The target is a DUF4160 domain-containing protein from Bacteroidales.

Target sequence: MGQIAFLRMFMLVSVPTDVNDNRRHLHVFRKGGRHLHSAAKIWIEKNGEPCVEIAESTLSAKENNLLVEAIRRHWNFINDQITKTFNGEKTMVKNIEK

Starting antibody Fv, with VH and VL each numbered sequentially: VH: QVQLQESGPGLVKPSETLSLTCTVSGFSISDYGLHWVRQAPGKGLEWLGVIDAYGKARYNTPFTSRLTISVDTSKNQFSLKLSSVTAADTAVYYCARLSSLTGSHWGQGTLVTVSS VL: EIVLTQSPDFQSVTPKEKVTITCRASQSVGSYLHWYQQKPDQSPKLLIKHANQLLSGIPSRFSGSGSGTDFTLTINSLEAEDAATYYCQQNSGAIWTFGQGTKLEIK

A model of the two together, with the target as the first chain:
């Protein structure tokens, strides 16, 4: 699994093994938790164009908005790291709060 | 200088396991995805799969039950095993480091023939 | 599975002419479409990444365009050494695919 960003208590992860889901997305986990499932799934594109929207989430509306805005601010970095995970390359982890 | 070189038997009998090794140099094997691609004689390129920098493999859909890609970082090698081969698996097999960000590097390819 | 369909399969071309090869994806791949050249008995060589970005050392007569589902490789003035098979390839997701190839020969 490719960790690519963190935001406060959240870790954003690219999972390239989702072979039936060709739409680029992130999974969000709370730091330090044990999880079978992510706390949120967030699309980062639609039909090849930048588009950040919540697919599924157990987070509050405020938390979702924080994540969406941070992903939008760092869209090029995030998309580049997702490309690295599909290539099988080692990723960089970046704080995306600012 | 980045180099990749395939090695292994050129002839494999039907129903047996095709086994190839790729030896790499000029880069850290643990930083890149390492891919296998094949090309049947007179045909196009077919992506088989990748082993990523974290040791996790992904395989093209038709090969998920027969293909294993693994890495040995201490030897700067990664390998391919394809089980239950038939004549349809006859091809040139390439190992490659493929990145749309940093470029592509390919081995020379090795022909493997599946024949009785 | 994302299928990449190239056109034409084969083309015989006079030197100095403009050559156009197309690649159509069965669903959008964004800009994650790349072009490879393979000369006889050689390994593939990456020419263009991300639809339109030429790799270092590739002659400027090669160019690429398109996004989404429709992509084009152009050779503006064909030279003899350009005789090869050309493949498009996508890495927009977890499973990678190549087009079936377009073989160019010199008349």
């Amino acid at each position: 699994m490719g960790q690519i960003a963190f935001l406060r208590m959240f870790m954003l992860v690219s999972v390239p093994t989702d072979v039936n889901d060709n739409r680029r997305h992130l999974h969000v986990f709370r730091k330090g938790g044990r999880h079978l499932h992510s706390a949120a799934k967030i699309w980062i594109e639609k039909n090849g164009e930048p588009c950040v929207e919540i697919a599924e989430s157990t987070l509050s509306a405020k938390e979702n908005n924080l994540l969406v805005e941070a992903i939008r601010r760092h869209w090029n970095f995030i998309n580049d790291q997702i490309t690295k995970t599909f290539n099988g390359e080692k990723t960089m982890v970046k704080n995306i709060e600012k | 200088q980045v180099q990749l070189q395939e090695s292994g038997p050129g002839l494999v009998k039907p129903s047996e396991t095709l086994s190839l090794t790729c030896t790499v140099s000029g880069f850290s094997i643990s930083d890149y995805g390492l891919h296998w691609v094949r090309q049947a004689p007179g045909k196009g390129l077919e992506w088989l799969g990748v082993i990523d920098a974290y040791g996790k493999a992904r395989y093209n859909t038709p090969f998920t039950s027969r293909l294993t890609i693994s890495v040995d970082t201490s030897k700067n090698q990664f390998s391919l095993k394809l089980s239950s081969v038939t004549a349809a698996d006859t091809a040139v097999y390439y190992c490659a480091r493929l990145s749309s960000l940093t470029g592509s590097h390919w081995g020379q390819g090795t022909l493997v023939t599946v024949s009785s | 599975e994302i299928v990449l369909t190239q056109s034409p399969d084969f083309q015989s071309v006079t030197p100095k002419e403009k050559v156009t090869i197309t690649c159509r994806a069965s669903q959008s791949v964004g800009s994650y479409l790349h072009w490879y050249q393979q000369k006889p008995d050689q390994s593939p060589k990456l020419l263009i990444k991300h639809a339109n970005q030429l790799l270092s050392g590739i002659p400027s007569r090669f160019s690429g365009s398109g996004s989404g589902t429709d992509f084009t490789l152009t050779i503006n003035s064909l030279e003899a050494e350009d005789a090869a098979t050309y493949y498009c390839q996508q890495n927009s997701g977890a499973i990678w695919t190549f087009g079936q190839g377009t073989k160019l020969e010199i008349k």

The structures and every effect on binding described here come from a prediction model's assessment of the interface, not from measurement.

What does VH p.Asp31Asn + VL p.Gly93Val do to the starting design?

Result: Predicted binding is stronger, and this variant becomes the template, the design that further mutations build on. In CDR-L3, VL Gly93 only grazes target Phe86, whereas valine nestles against target Asp18, Val19 and Asn22. In CDR-H1, VH Asn31 gives up aspartate's salt bridge to target Lys90 but keeps the backbone hydrogen bond. The added packing may outweigh the lost charge pair, though this step cannot separate the mutations.

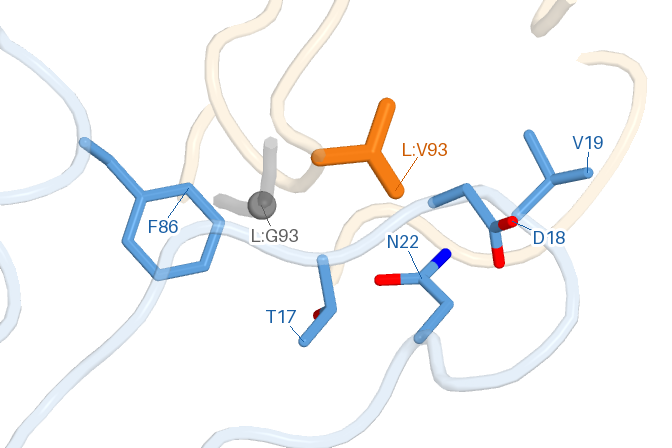
VL p.Gly93Val by target Thr17, Asp18, Val19, Asn22 and Phe86, with the old side chain gray, the new one orange and target residues blue. Each close-up shows one of several predicted models, with close polar atoms joined by dashes; a bond that most other predictions lack is treated as absent in the text.

How does VH p.Gly33Ser fare in CDR-H1?

Result: Predicted binding is much weaker. In the template, VH Gly33 hydrogen-bonds to target Gly88, backbone to backbone. With serine, the complex cannot be modelled confidently. So close an approach probably leaves no room for even a small side chain, and glycine stays.

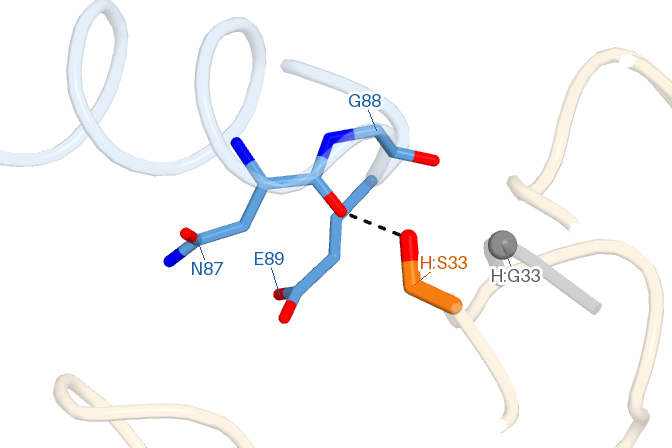
VH p.Gly33Ser beside target Asn87, Gly88 and Glu89.

What happens with VH p.Leu101Gln in CDR-H3?

Result: This mutation weakens predicted binding and is dropped. Leucine rests against Thr83 and Lys84 on a target helix. Glutamine keeps the lysine contact and hydrogen-bonds to target Asp80, but leaves the threonine. Nonpolar cover for this patch seems to be worth more than the new polar bond.

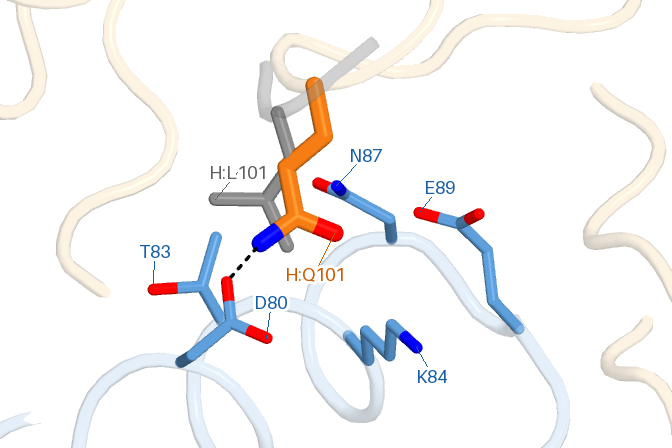
VH p.Leu101Gln with target Asp80, Thr83 and Lys84.

What about VH p.Asn31Tyr + VH p.Gly33Leu?

Result: The pair makes predicted binding far weaker, and neither is kept. The template residues bond to the backbone of target Lys90 and Gly88, while the variant has no reliable pose. Crowding at VH position 33 would fit the serine result, but the tyrosine could contribute too.

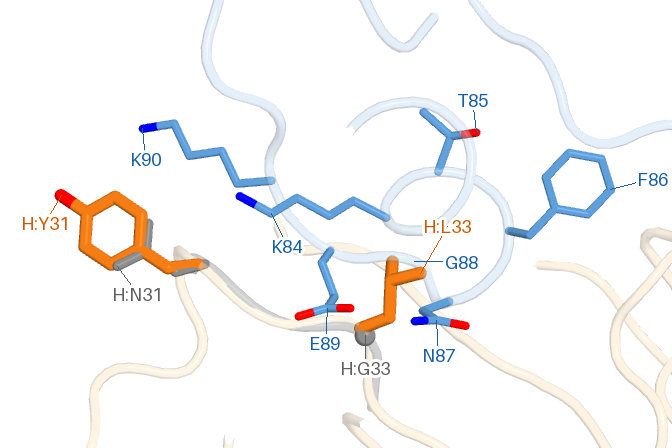
VH p.Asn31Tyr + VH p.Gly33Leu laid onto the template's pose, along target Lys84 through Lys90.

Does VH p.Ser100Thr make a difference?

Result: Predicted binding is about the same, so serine stays. Both residues hydrogen-bond from CDR-H3 to target Asn87, as suits their shared hydroxyl group. Nearby, VH Leu101 picks up target Asp80 and VH Ala53 loses target Glu89, with no evident net effect.

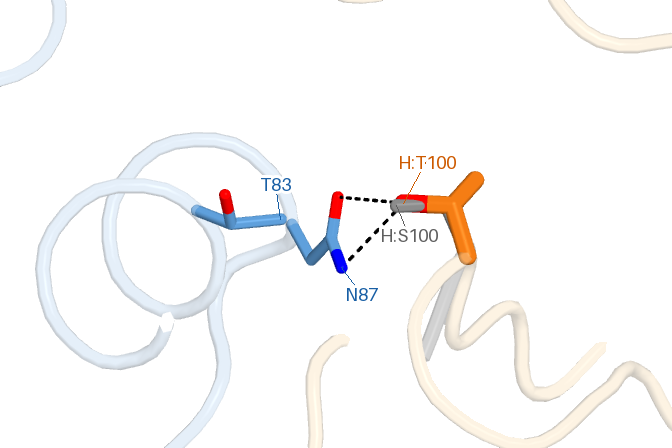
VH p.Ser100Thr near target Thr83 and Asn87.

What comes of VL p.Tyr32Glu in CDR-L1?

Result: The variant shows stronger predicted binding and becomes the template. Tyrosine lies against target Arg24, whereas glutamate forms a salt bridge with it. A hydrogen bond from the VL Asn91 backbone to that arginine disappears, but pairing opposite charges appears to more than compensate.

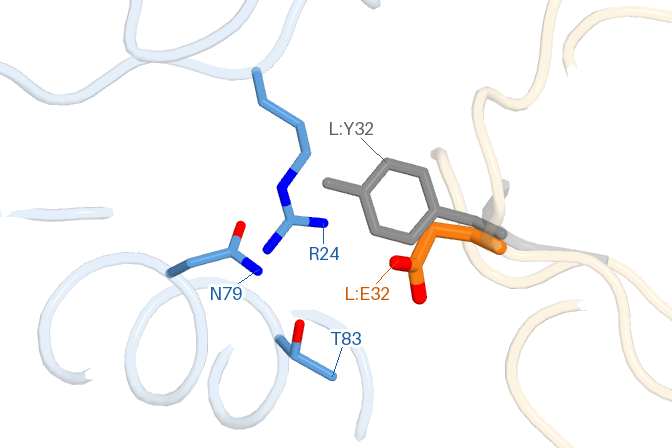
VL p.Tyr32Glu with target Arg24, Asn79 and Thr83.

How does the interface respond to VH p.Leu101Pro?

Result: Predicted binding weakens, and leucine is retained. Proline gives up the packing against target Thr83 and Lys84 and merely brushes target Glu89. Hydrogen bonds from VH Asn31 to target Lys90 and from VH Tyr54 to the target Thr91 side chain also go. Being nonpolar is apparently not enough: proline lacks leucine's reach and may reshape the loop.

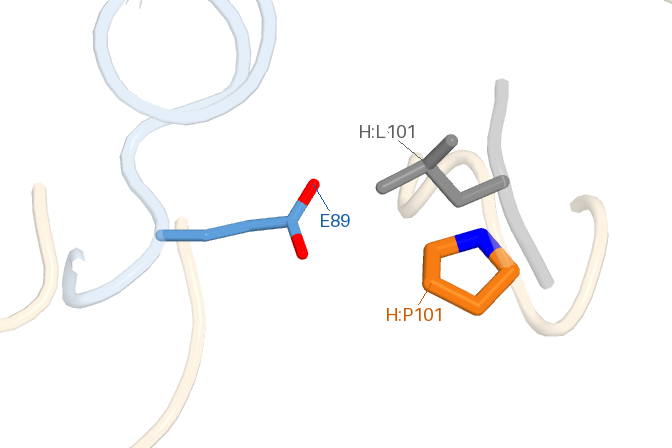
VH p.Leu101Pro near target Glu89, with the template laid onto the new pose.

What is the effect of VH p.Asn31Ser?

Result: There is essentially no change in predicted binding, and asparagine stays. Serine makes the same main-chain hydrogen bond with target Lys90. That bond uses no side-chain atoms, which may be why one small polar residue can stand in for another.

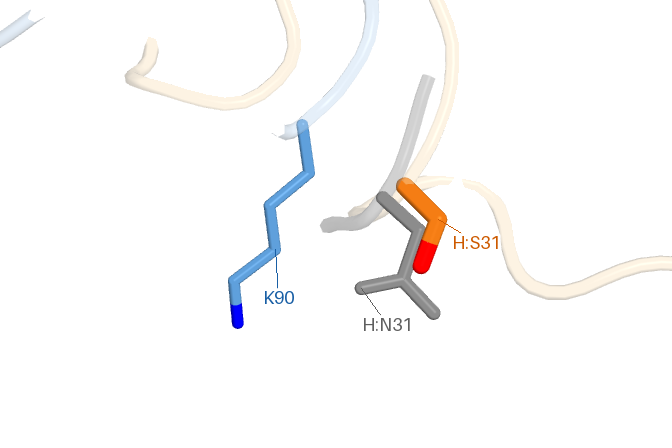
VH p.Asn31Ser beside target Lys90.

What does VH p.Asp52Tyr do in CDR-H2?

Result: Predicted binding becomes much weaker, leaving the template as it is. Aspartate sits against target Gly88, and the tyrosine variant yields no trustworthy pose. An aromatic ring may be too large for this spot, although there are no new contacts to check that against.

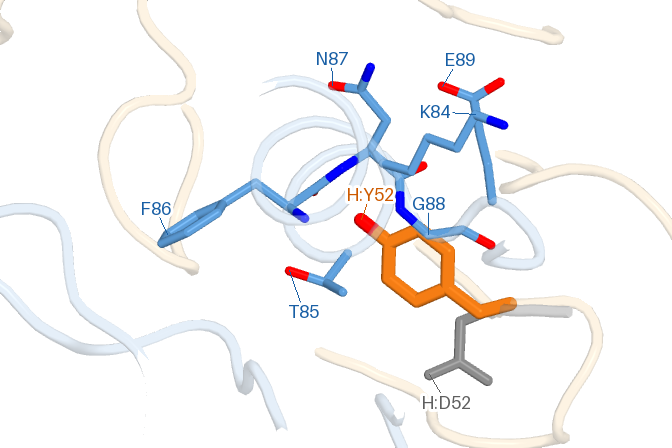
VH p.Asp52Tyr laid onto the template's pose, by target Lys84 through Glu89.

Where does VH p.Leu101Asn lead?

Result: To weaker predicted binding, so it is not carried forward. Asparagine hydrogen-bonds to target Asp80 but loses leucine's packing against target Thr83 and Lys84. Glutamine, proline and asparagine all forfeit the threonine contact, which suggests that covering this part of the helix matters.

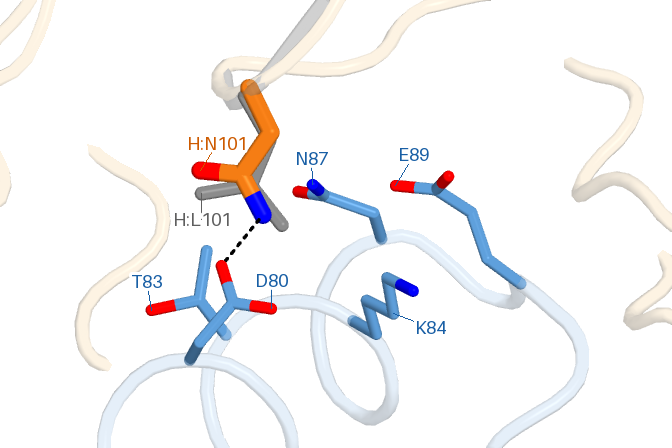
VH p.Leu101Asn with target Asp80, Thr83 and Lys84.

How does VL p.Ser92Asn play out in CDR-L3?

Result: Predicted binding is stronger, making this the new template. Serine has only a glancing contact with target Phe86, while the longer asparagine hydrogen-bonds to the backbone of target Asn22. Other hydrogen bonds appear too, from VL Ser28 to target Asn22 and from VL Ser67 to target Asn47, and VL Glu32 now also packs against target Arg24. The amide may help seat the light chain on these target loops.

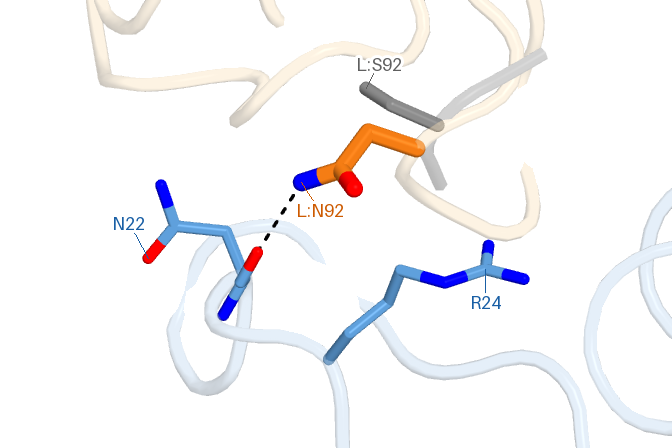
VL p.Ser92Asn with target Asn22 and Arg24.

What if VL p.Glu32Tyr restores the original residue?

Result: The reversal gives weaker predicted binding, so glutamate remains. Tyrosine still lies against target Arg24 and adds a hydrogen bond to target Asn79, but the salt bridge is gone. Glutamate has now come out ahead in two backgrounds, supporting the idea that this arginine is best met with a negative charge.

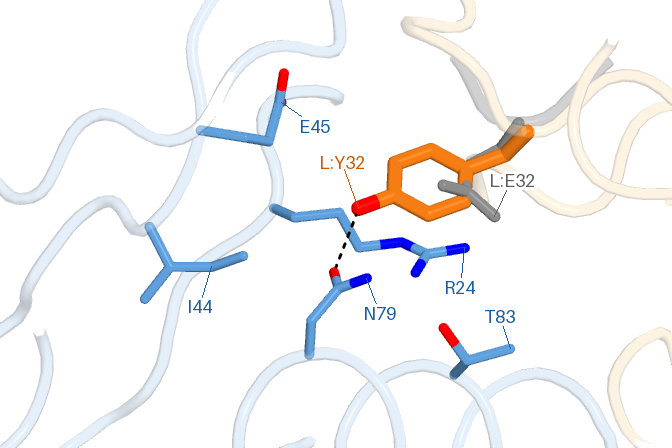
VL p.Glu32Tyr with target Arg24, Glu45 and Asn79.

What follows from VL p.Gly30Arg in CDR-L1?

Result: Binding is predicted to be weaker, and glycine is kept. Glycine just skims target Glu45 and Gly48. Arginine packs against both, forms a salt bridge with that glutamate and hydrogen-bonds to target Asn22. However, it also brings its positive charge up against target Arg24, and VL Glu32 loses its packing there. Crowding, perhaps with repulsion, seems to outweigh the new contacts.

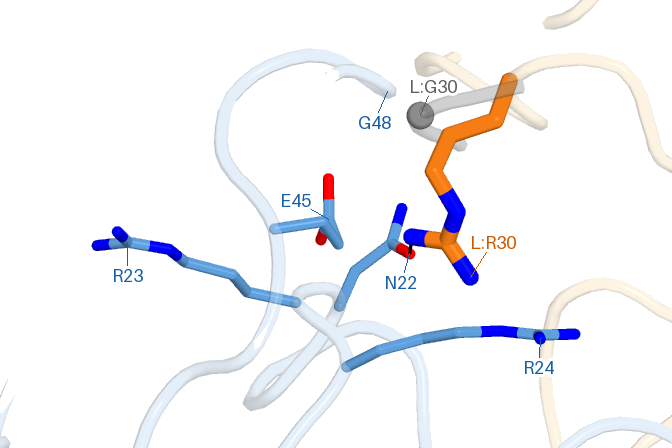
VL p.Gly30Arg among target Asn22, Arg24, Glu45 and Gly48.

And what about VH p.Asn31Arg?

Result: Predicted binding is far weaker, and the mutation is set aside. The pose shifts, with arginine lying against target Asn76 and the backbone bond to target Lys90 gone. VH Leu101 also comes away from target Asp80 and Thr83. Unlike serine, a long cationic side chain seems hard to accommodate beside the target's lysine.

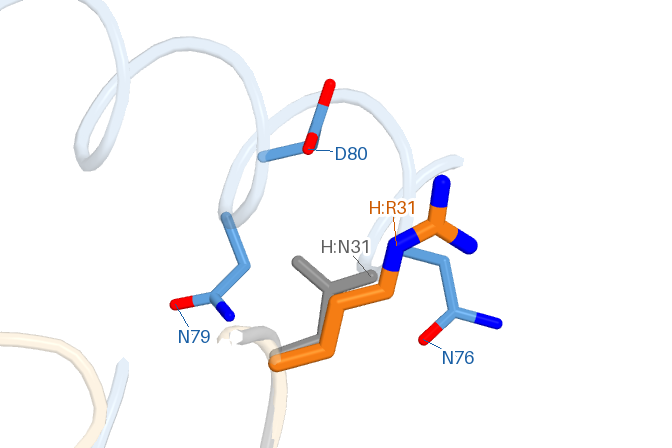
VH p.Asn31Arg near target Asn76, Asn79 and Asp80, with the template laid onto the new pose.

How does VL p.Gly30Ile compare with the template?

Result: It makes predicted binding much weaker and is discarded. Isoleucine presses against target Glu45 and Gly48, which glycine hardly reaches. As with arginine here, VL Ser67 loses target Asn47 and VH Leu101 loses target Asp80. Bulk may disturb how the antibody sits, or the loop may need glycine's flexibility, but the contacts do not explain the size of the drop.

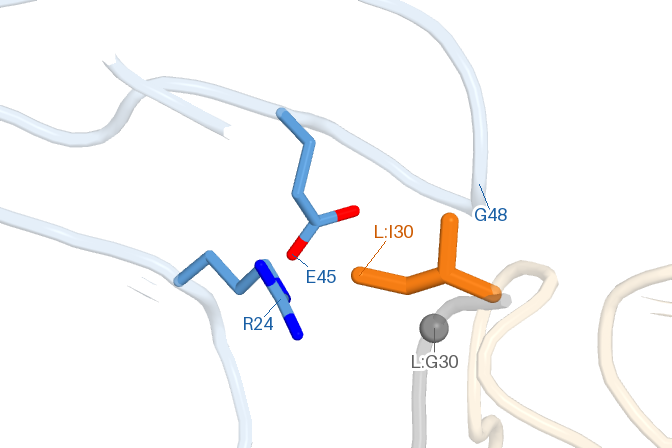
VL p.Gly30Ile with target Arg24, Glu45 and Gly48.

What does VH p.Leu98Gln bring to CDR-H3?

Result: Much weaker predicted binding, so leucine stays. Glutamine packs against target Asn87, which leucine scarcely meets, and the VH Ser100 backbone gains a hydrogen bond to target Glu89. Yet VH Leu101 loses target Asp80 and Thr83, and VL Ile2 loses target Val19. A polar residue here may rearrange the loop at the expense of nonpolar packing.

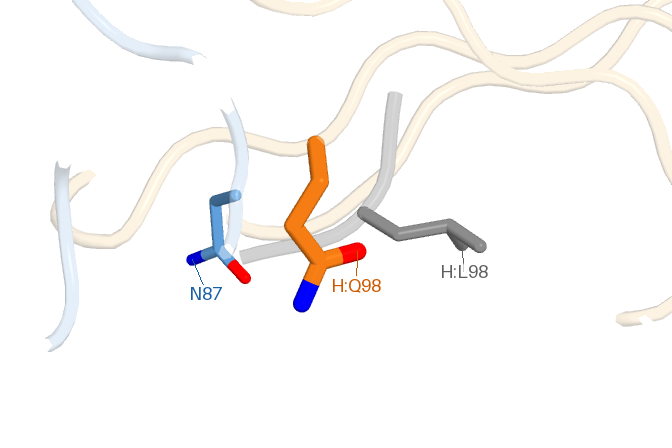
VH p.Leu98Gln beside target Asn87.

What happens with VH p.Asp52Arg + VL p.Gln27Asn?

Result: Together they leave predicted binding far weaker, and neither is adopted. In the template, VH Asp52 rests on target Gly88, while VL Gln27 makes only marginal contact with target Val19 and Asn22. The variant cannot be placed with confidence. The earlier tyrosine at VH position 52 makes arginine the likelier cause, but neither mutation is tested alone.

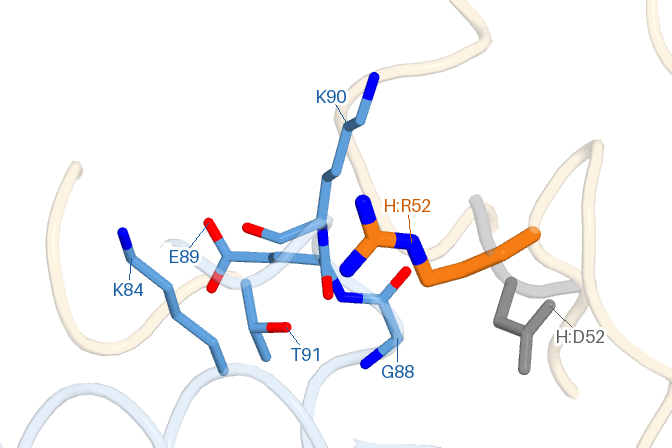
VH p.Asp52Arg laid onto the template's pose, near target Gly88, Glu89 and Lys90.

How does VH p.Asp52Glu fare?

Result: Predicted binding is much weaker, and the template stands. Aspartate fits against target Gly88, but glutamate, with the same charge and one more methylene, gives no dependable pose. Charge alone is therefore not enough. Every replacement tried here is larger than aspartate, which points to a tight limit on space.

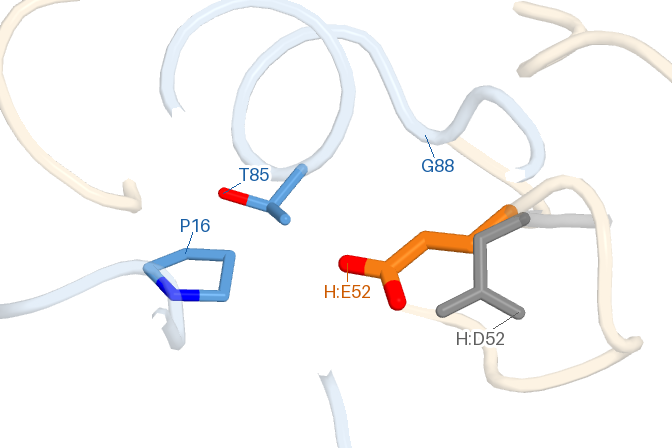
VH p.Asp52Glu laid onto the template's pose, near target Pro16, Thr85 and Gly88.

The best design overall carries VH p.Asp31Asn + VL p.Tyr32Glu + VL p.Ser92Asn + VL p.Gly93Val. Its predicted binding is far stronger than that of the starting design, and its interface is modelled with confidence.

Final sequence: VH: QVQLQESGPGLVKPSETLSLTCTVSGFSISNYGLHWVRQAPGKGLEWLGVIDAYGKARYNTPFTSRLTISVDTSKNQFSLKLSSVTAADTAVYYCARLSSLTGSHWGQGTLVTVSS VL: EIVLTQSPDFQSVTPKEKVTITCRASQSVGSELHWYQQKPDQSPKLLIKHANQLLSGIPSRFSGSGSGTDFTLTINSLEAEDAATYYCQQNNVAIWTFGQGTKLEIK

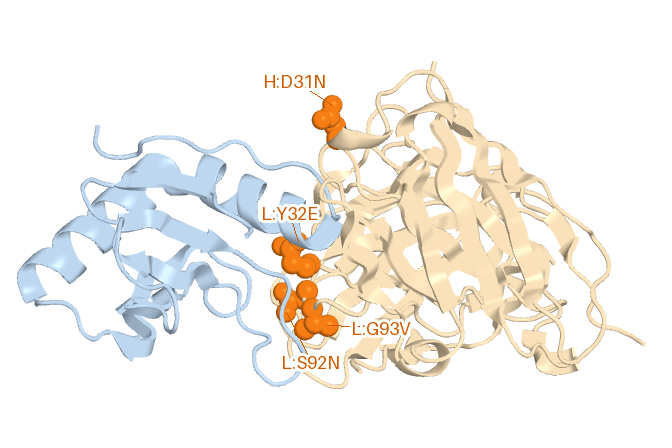
The whole final complex, with the target pale blue, the binder pale orange and side chains that differ from the start as orange spheres.

Against this target, the predictions favor a close fit along its Phe86 to Thr91 stretch. VH Asn31, Gly33, His35, Ala53, Tyr54 and Arg58, together with VL Trp96, all hydrogen-bond to the target backbone there. The tested positions prefer compact residues: asparagine or serine at VH 31, glycine at VH 33 and aspartate at VH 52. In CDR-H3, leucine is favored at VH 101, where it covers target Thr83 and Lys84, and at VH 98, while VH 100 accepts serine or threonine.

On the light chain, the predictions favor glutamate at VL 32 to pair with target Arg24, and asparagine at VL 92 to reach the backbone of target Asn22. Valine at VL 93 adds packing around target Val19, though its benefit is seen only alongside another mutation. They argue against added bulk at VH 33, VH 52 and VL 30, arginine at VH 31, polar amides in place of either CDR-H3 leucine, and proline at VH 101, even where the replacement makes new contacts of its own.